# Tuning a helical minibinder against an Enterococcus DUF1048 protein

The target is a DUF1048 domain-containing protein from Enterococcus, possibly just one domain of it. The site spans its N-terminal helix, a lysine-rich helical stretch with the loop that follows, and a patch near the C-terminus.

Target sequence: MGIQQMIDEKKEWRVHMIRVKSLPKDYQIVYKEIQKYFFKVAPIGVTEKDGVLSELVELFEEGAQSGKTVLDITGEDVALFADQLIEGKPTLIENRQMKQAH

Starting binder, 89 residues: SEEELERAREEIARAMEQLVIFFGDDEEAIKDYSEDDLKEMREILKKKLKEFERLFGKDLGEYEKVLLKAFKKLIKDFKKEIEKKKAAN

The two are predicted to dock like this:
């Protein structure tokens, strides 16, 4: 990992947040709560291009385009929805090398 | 074990990288959170810093030194914003 890669990832993150700010307000509020939840409870690959937060924005964009409310997408239990988004996702360790390296 | 240590070092470093990517030199991102949220988040940042220091000790390469410096600045930036929100009452 190098400084240039962090700079590139920061640029991608800024593009991601522009997508978030384009969502309807109710979606933006819930997105921020889910993002904060993830930062508090688990270190996961959330800045990755195909990571959990990117998946979340895609789901929210589809919901908004279909005229649904954010709770129509997440259900009433937003924390459960967030937990389900990360279920089975690789951890940072699994991405790097979990397989029996010695 | 050495494998467990290396894995733990990679995990904490990547977590810190992601936090610097999210909030580093981004005043708007930090301002979005309430005083209480920022306090809670800053405690998480401090725990990550403590874990990094425990796992690496003085065994820091050039990149890890840069990351550490950026992360310490991030913790300081959170404190600044917390103080601003306190003053604004």
């Amino acid at each position: 990992m190098g400084i240039q890669q962090m700079i590139d990832e920061k640029k991608e993150w800024r593009v991601h947040m522009i997508r978030v700010k384009s969502l309807p307000k109710d979606y933006q509020i819930v997105y921020k709560e889910i993002q904060k939840y993830f930062f508090k409870v688990a270190p996961i690959g959330v800045t990755e291009k195909d990571g959990v937060l990117s998946e979340l924005v895609e789901l929210f964009e589809e919901g908004a385009q279909s005229g649904k409310t954010v709770l129509d997408i997440t259900g009433e239990d937003v924390a459960l929805f967030a937990d389900q988004l990360i279920e089975g996702k690789p951890t940072l360790i699994e991405n790097r090398q979990m397989k029996q390296a010695h | 074990s050495e494998e467990e240590l290396e894995r733990a070092r990679e995990e904490i470093a990547r977590a810190m990288e992601q936090l610097v990517i999210f909030f580093g030199d981004d005043e708007e991102a930090i301002k979005d959170y309430s005083e209480d949220d920022l306090k809670e988040m800053r405690e998480i940042l401090k725990k990550k810093l403590k874990e990094f220091e425990r796992l690496f000790g003085k065994d820091l390469g050039e990149y890890e030194k840069v990351l550490l410096k950026a992360f310490k600045k991030l913790i300081k930036d959170f404190k600044k914003e917390i103080e601003k929100k306190k003053a604004a009452n």

Binder helix 1 lies against target Met6, Trp13 and Thr47, helices 2 and 3 face target Lys32 through Lys40, and helix 4 covers the target's N-terminus. All structures and effects here are predictions from a structural model, plausible but untested by experiment. Each round changes the best binder so far, called the template.

## 1. E17Q and E40A

Binder Glu17 rests against target Met1 and Met6, while binder Glu40 forms a salt bridge with target Lys40. The variant ranks far worse and is dropped. It cannot be placed reliably on the target. Removing negative charge near a lysine-rich site may hurt, but the two changes cannot be separated.

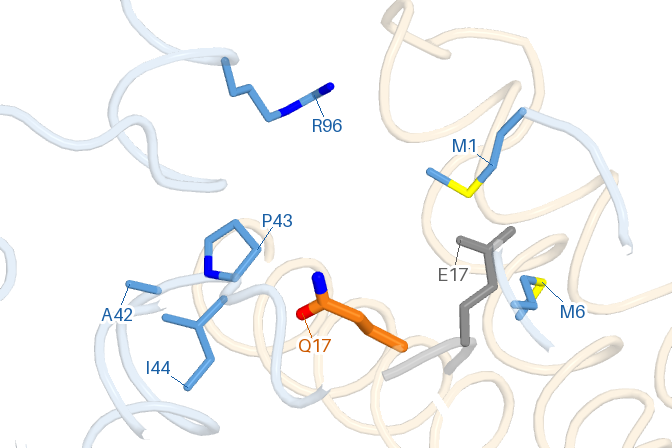
E17Q near target Met1, Met6 and Pro43, with the old side chain gray, the new one orange and target residues blue. Dashes in these pictures mark polar contacts in a single prediction; the text counts only contacts that most of the models share.

## 2. E17H and F22Q

Binder Glu17, beside the target's methionines, now changes together with binder Phe22, which touches target Trp13 and Thr47. This pair is expected to be a far weaker binder, so the template stays. No dependable binding arrangement emerges. A polar amide may suit the tryptophan surface poorly, though the histidine could also be responsible.

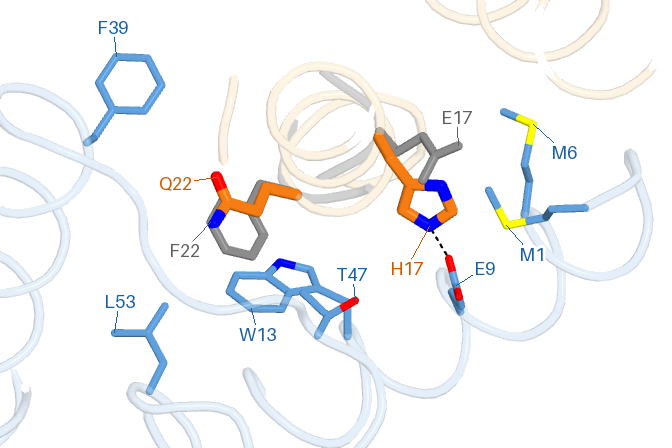
F22Q and E17H with target Met1, Met6, Trp13 and Thr47.

## 3. F22M

This round changes only binder Phe22, the ring against target Trp13 and Thr47. The variant ranks better and becomes the template. Methionine keeps both contacts, reaches target Gln35 and Val46, and adds a backbone hydrogen bond to Trp13. A flexible hydrophobic chain probably fits this spot more easily than a rigid ring.

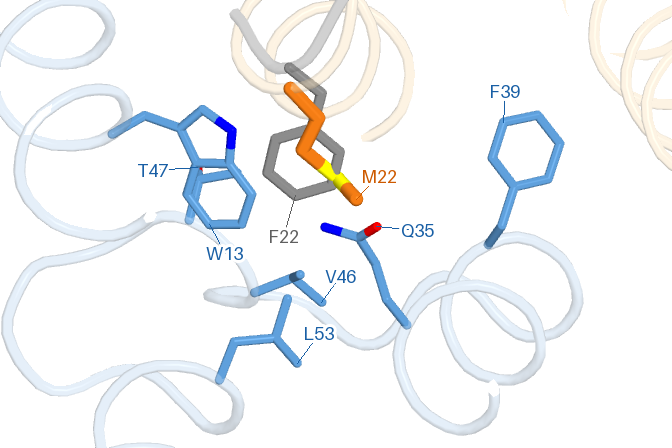
F22M among target Trp13, Gln35, Val46 and Thr47.

## 4. F23Y and D32Q

Binder Phe23 lies on target Phe39. In this template, binder Asp32 pairs with target Lys21 and touches Lys32. The result is expected to be a stronger binder, and both changes are kept.

The tyrosine retains target Phe39 and hydrogen-bonds to Gln35, which binder Met22 and Tyr33 let go. The glutamine trades the salt bridge for a backbone hydrogen bond to target Lys32. Either new polar contact could explain the gain.

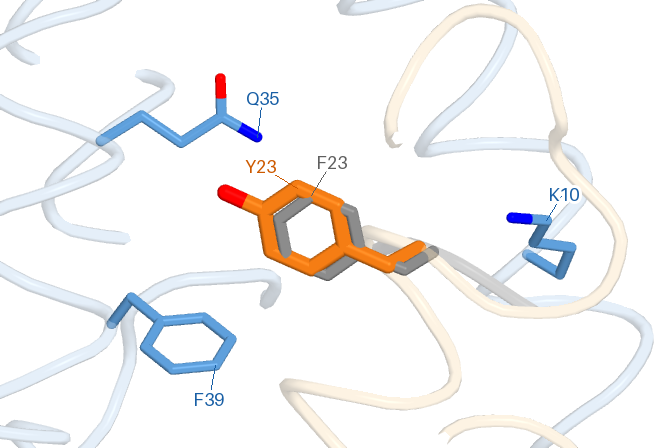
F23Y beside target Gln35 and Phe39.

## 5. L19A and K48R

Binder Leu19 contacts target Phe39, while binder Lys48 only grazes target Phe39 and Ala42. Together the changes rank better and enter the template.

Alanine still touches target Phe39, and arginine hydrogen-bonds to the target backbone at Phe39 and Lys40. Its guanidinium group is well suited to carbonyls exposed near a helix end. That may be the benefit, although the smaller alanine could also relieve crowding.

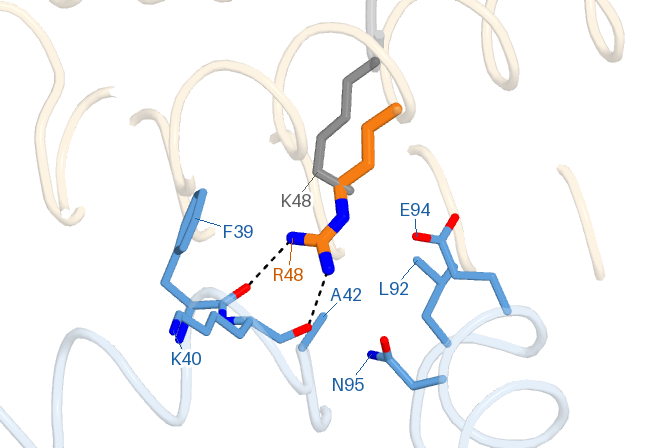
K48R with target Phe39, Lys40 and Ala42.

## 6. M22H

Binder Met22 now sits among target Trp13, Phe39 and Thr47. With histidine the design ranks worse, so methionine stays. The new ring touches only target Trp13, and binder Arg14 and Gln18 lose hydrogen bonds to the target loop. Histidine seems too polar and rigid for this spot.

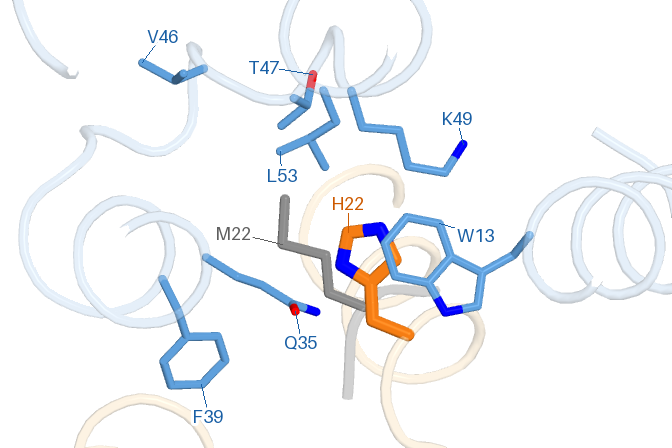
M22H among target Trp13, Phe39 and Thr47.

## 7. I44V

Binder Ile44 leans on target Phe39 and Lys40. Shortening it leaves the ranking about the same, and the template is unchanged. Valine keeps target Phe39 but no longer reaches Lys40, suggesting that this lysine contact contributes little.

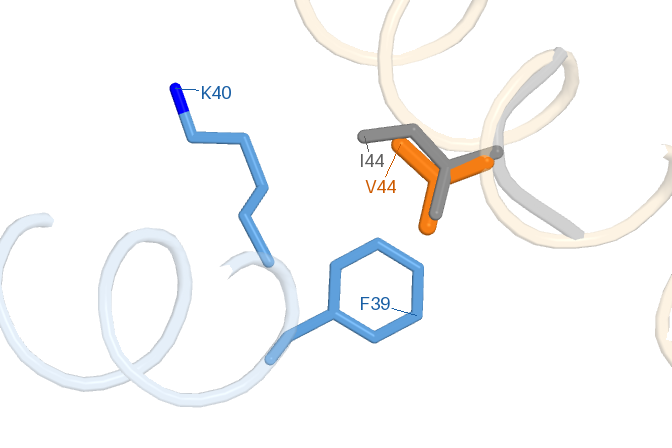
I44V next to target Phe39 and Lys40.

## 8. I21Y and D37E

Binder Ile21 nestles against target Glu9, Trp13 and Thr47, and binder Asp37 forms a salt bridge with target Lys36. The variant is expected to be a weaker binder and is set aside.

Glutamate preserves the bridge. Tyrosine hydrogen-bonds to target Glu9 but gives up packing against Trp13 and Thr47, while binder Arg14 loses its salt bridges. The bulky ring may displace that network, though the glutamate could share the blame.

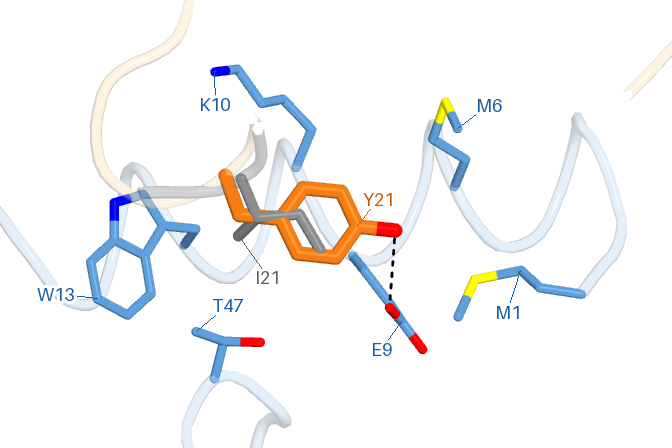
I21Y with target Glu9, Lys10, Trp13 and Thr47.

## 9. I21S and Y33L

Binder Ile21, against target Glu9, Trp13 and Thr47, changes alongside binder Tyr33, which lies along target Lys32 and Lys36. This combination ranks worse and is not kept. Serine retains only a backbone hydrogen bond to target Trp13, and leucine scarcely reaches target Lys36. Lost packing at either position could account for the decline.

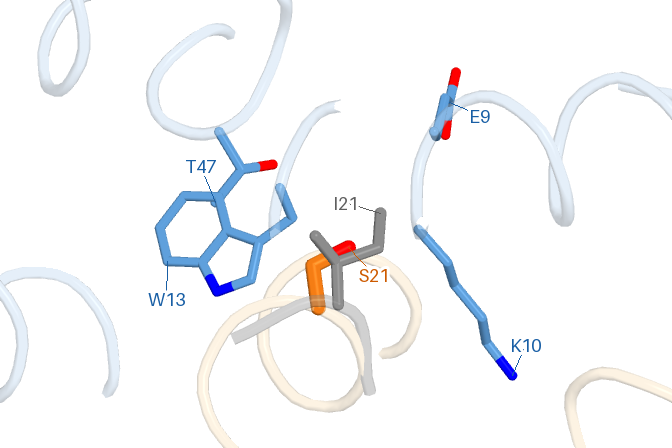
I21S facing target Glu9, Trp13 and Thr47.

## 10. I12R and Y63F

Binder Ile12 touches target Leu92, and binder Tyr63 covers target Met1, Gly2, Ile3 and Met6. The pair ranks far worse, leaving the template in place.

The binder shifts on the target, with arginine just brushing target Ile44 and phenylalanine skimming target Ile7 and Lys11. Both original packing sites are lost. A long charged chain at a hydrophobic contact is a plausible cause, but the missing hydroxyl is not tested separately.

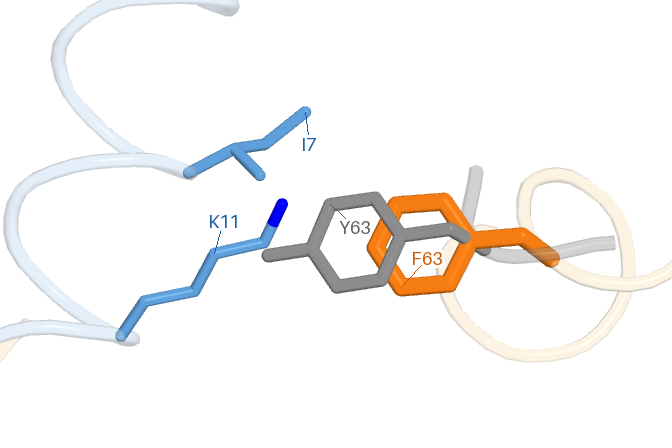
Y63F near target Ile7 and Lys11, with the template laid onto the variant's pose.

## 11. R14M

Binder Arg14 makes salt bridges with target Glu9 and Glu48 and a hydrogen bond to Thr47. The methionine variant is expected to be a far weaker binder, so arginine stays.

Methionine settles against target Leu92 and Ile93 instead, and binder Gln18 loses part of its hold on the target loop. Hydrophobic packing apparently cannot replace a positive charge that links the target's first helix to that loop.

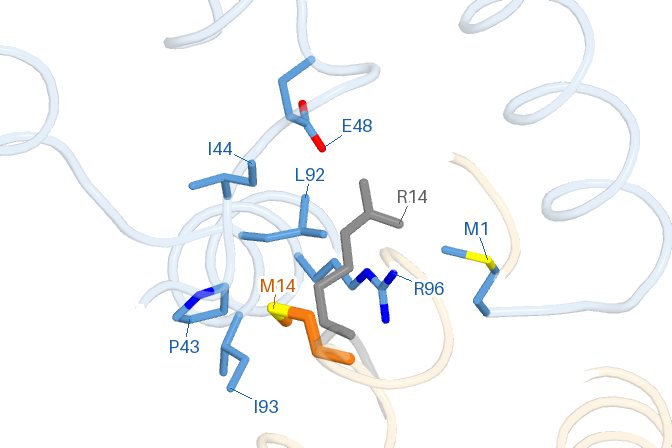
R14M with target Glu48, Leu92 and Ile93.

## 12. D37E and V66Y

Binder Asp37 pairs with target Lys36, and binder Val66 touches target Ile3. The design ranks far worse and is discarded. Its placement is too uncertain to read contacts from. Since D37E keeps its salt bridge in round 8, crowding by the tyrosine is the likelier, though unproven, cause.

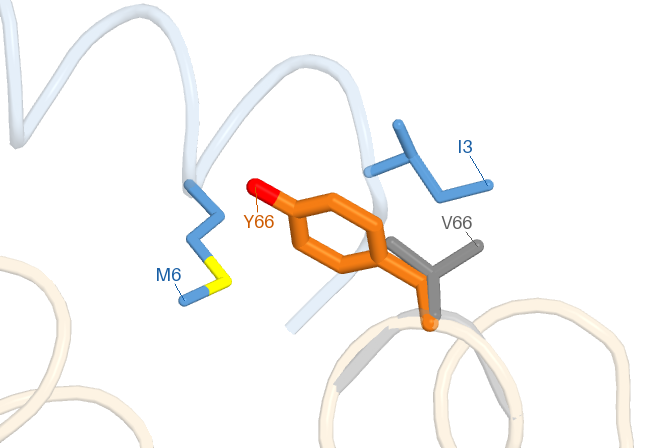
V66Y near target Ile3 and Met6, with the variant laid onto the template's pose.

## 13. L45Y

Binder Leu45 is one of the side chains surrounding target Phe39. Tyrosine here ranks far worse, and leucine is retained. The new ring still touches target Phe39, but binder Tyr23 no longer does, and binder Ile21 loses its backbone hydrogen bond to target Trp13. The extra bulk probably pushes its neighbours out of position.

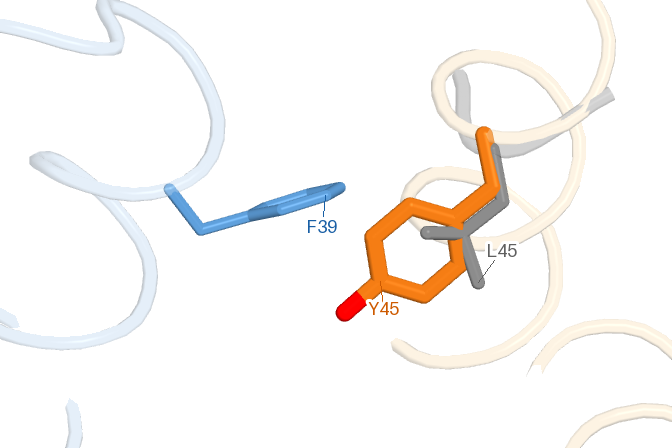
L45Y beside target Phe39.

## 14. Q32W

Binder Gln32 meets target Lys32 through packing and a backbone hydrogen bond. Tryptophan ranks about the same, so glutamine remains. The indole adds contacts with target Met17, Lys21 and Tyr31, while hydrogen bonds elsewhere are both gained and lost. These effects may cancel, so covering more surface need not improve a design.

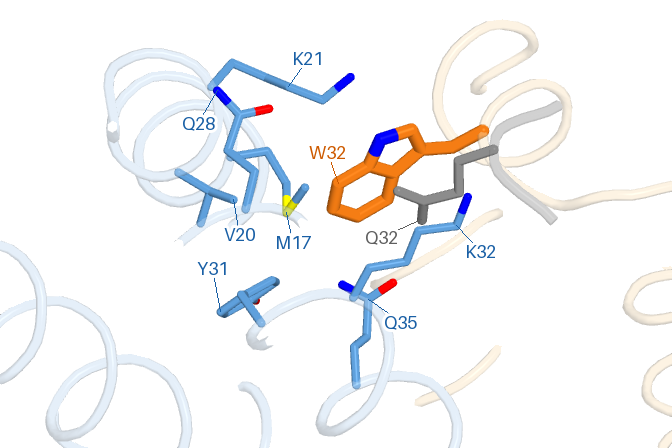
Q32W among target Met17, Lys21, Tyr31 and Lys32.

## 15. D37L

Binder Asp37 bridges to target Lys36 but also sits near the like charge of target Glu33. With leucine, the design is expected to be a far weaker binder and is dropped. No reliable complex is predicted. The salt bridge, or simply a polar group here, probably matters more than relief from repulsion.

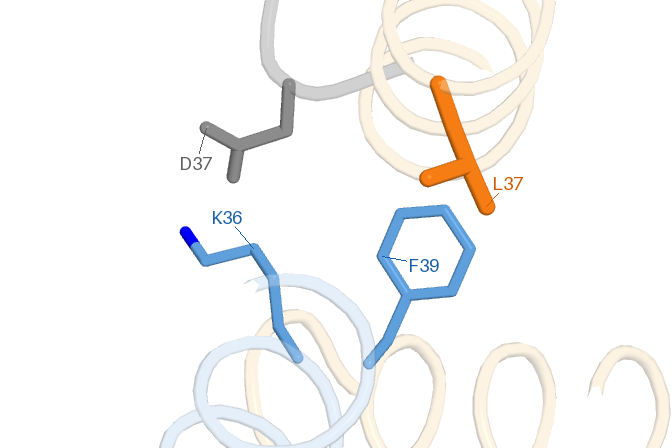
D37L near target Lys36 and Phe39, with the variant laid onto the template's pose.

## 16. E11D and Y63M

Binder Glu11 touches target Ile93, and binder Tyr63 spreads over the target's N-terminus. The ranking is essentially unchanged, and neither change is adopted. Aspartate makes only glancing contact with target Leu92, while methionine keeps target Gly2, Ile3 and Met6. The tyrosine's ring and hydroxyl thus look dispensable, which casts more suspicion on I12R in round 10.

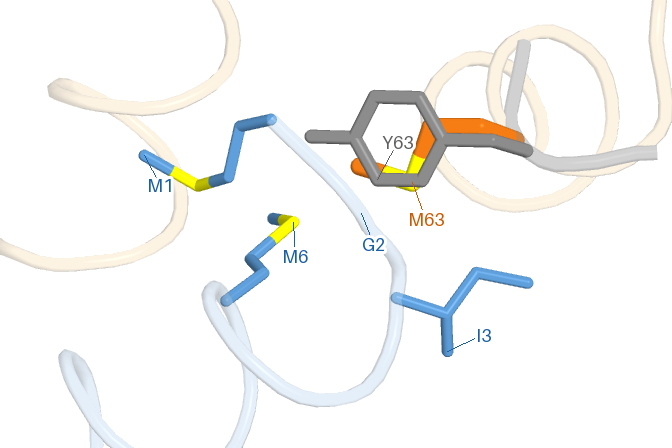
Y63M with target Met1, Gly2, Ile3 and Met6.

## 17. M41Y and V66L

Binder Met41 lies against target Lys36 and Phe39, and binder Val66 against target Ile3. Enlarging both gives a design that ranks far worse, so the template holds. The new residues keep the same partners, yet binder Gln18, Ile21 and Tyr23 lose contacts. Added bulk at either position may disturb how helix 1 sits.

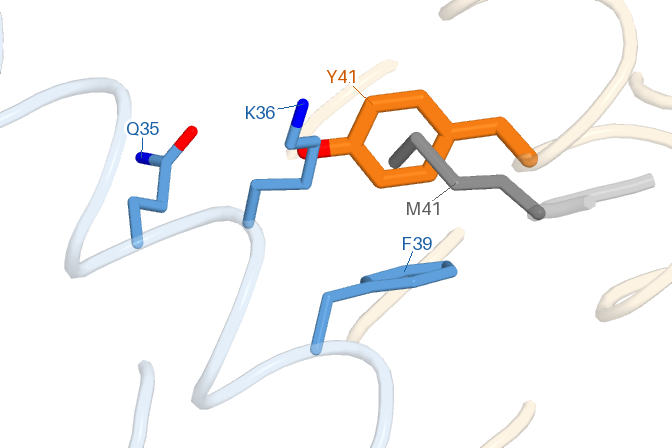
M41Y beside target Gln35, Lys36 and Phe39.

## 18. I21T and E40D

Binder Ile21 contacts target Glu9, Trp13 and Thr47, and binder Glu40 pairs with target Lys40. The variant ranks about level with the template and is not carried forward.

Threonine reproduces isoleucine's contacts, which tyrosine and serine do not, so a compact branched shape may be what counts. Aspartate makes no lasting target contact, hinting that this salt bridge is optional.

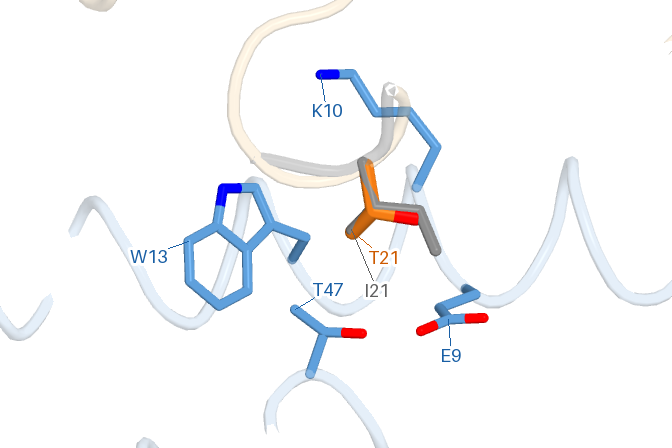
I21T with target Glu9, Lys10, Trp13 and Thr47.

## The best design and what the target wants

The best design comes from round 5 and carries L19A, F22M, F23Y, D32Q and K48R. It ranks far better than the start, with a confidently predicted interface.

Final sequence: SEEELERAREEIARAMEQAVIMYGDDEEAIKQYSEDDLKEMREILKKRLKEFERLFGKDLGEYEKVLLKAFKKLIKDFKKEIEKKKAAN

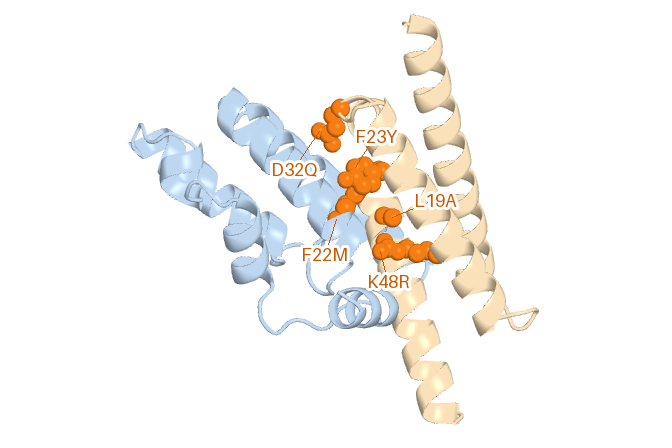
The final complex, with the target pale blue, the binder pale orange and side chains that differ from the start as orange spheres.

On binder helix 1, the predictions favor arginine at 14 to link target Glu9 and Glu48, a compact branched residue at 21, and flexible, hydrophobic methionine at 22 against target Trp13. Binder Gln18 holds the target loop's backbone, and several poorer variants loosen that grip.

Around target Phe39, they favor a close-fitting shell of binder Ala19, Tyr23, Met41, Leu45 and isoleucine or valine at 44, with Arg48 bonding to the target backbone. Binder Ala19, Tyr23, Gln32 and Arg48 arrive in pairs, so their individual value is unresolved. Aspartate at binder position 37 is favored opposite target Lys36, as is tyrosine or methionine at 63 over the target's N-terminus. Binder positions 11, 32 and 40 allow some variation.

The predictions argue most clearly against replacing the binder's charges at 14 or 37 with hydrophobic groups, putting tyrosine at 45, or making 22 polar. On the weaker evidence of paired changes, they also discourage extra bulk at 21, 41 and 66, a charge at 12, and replacing binder Glu17 or Tyr33.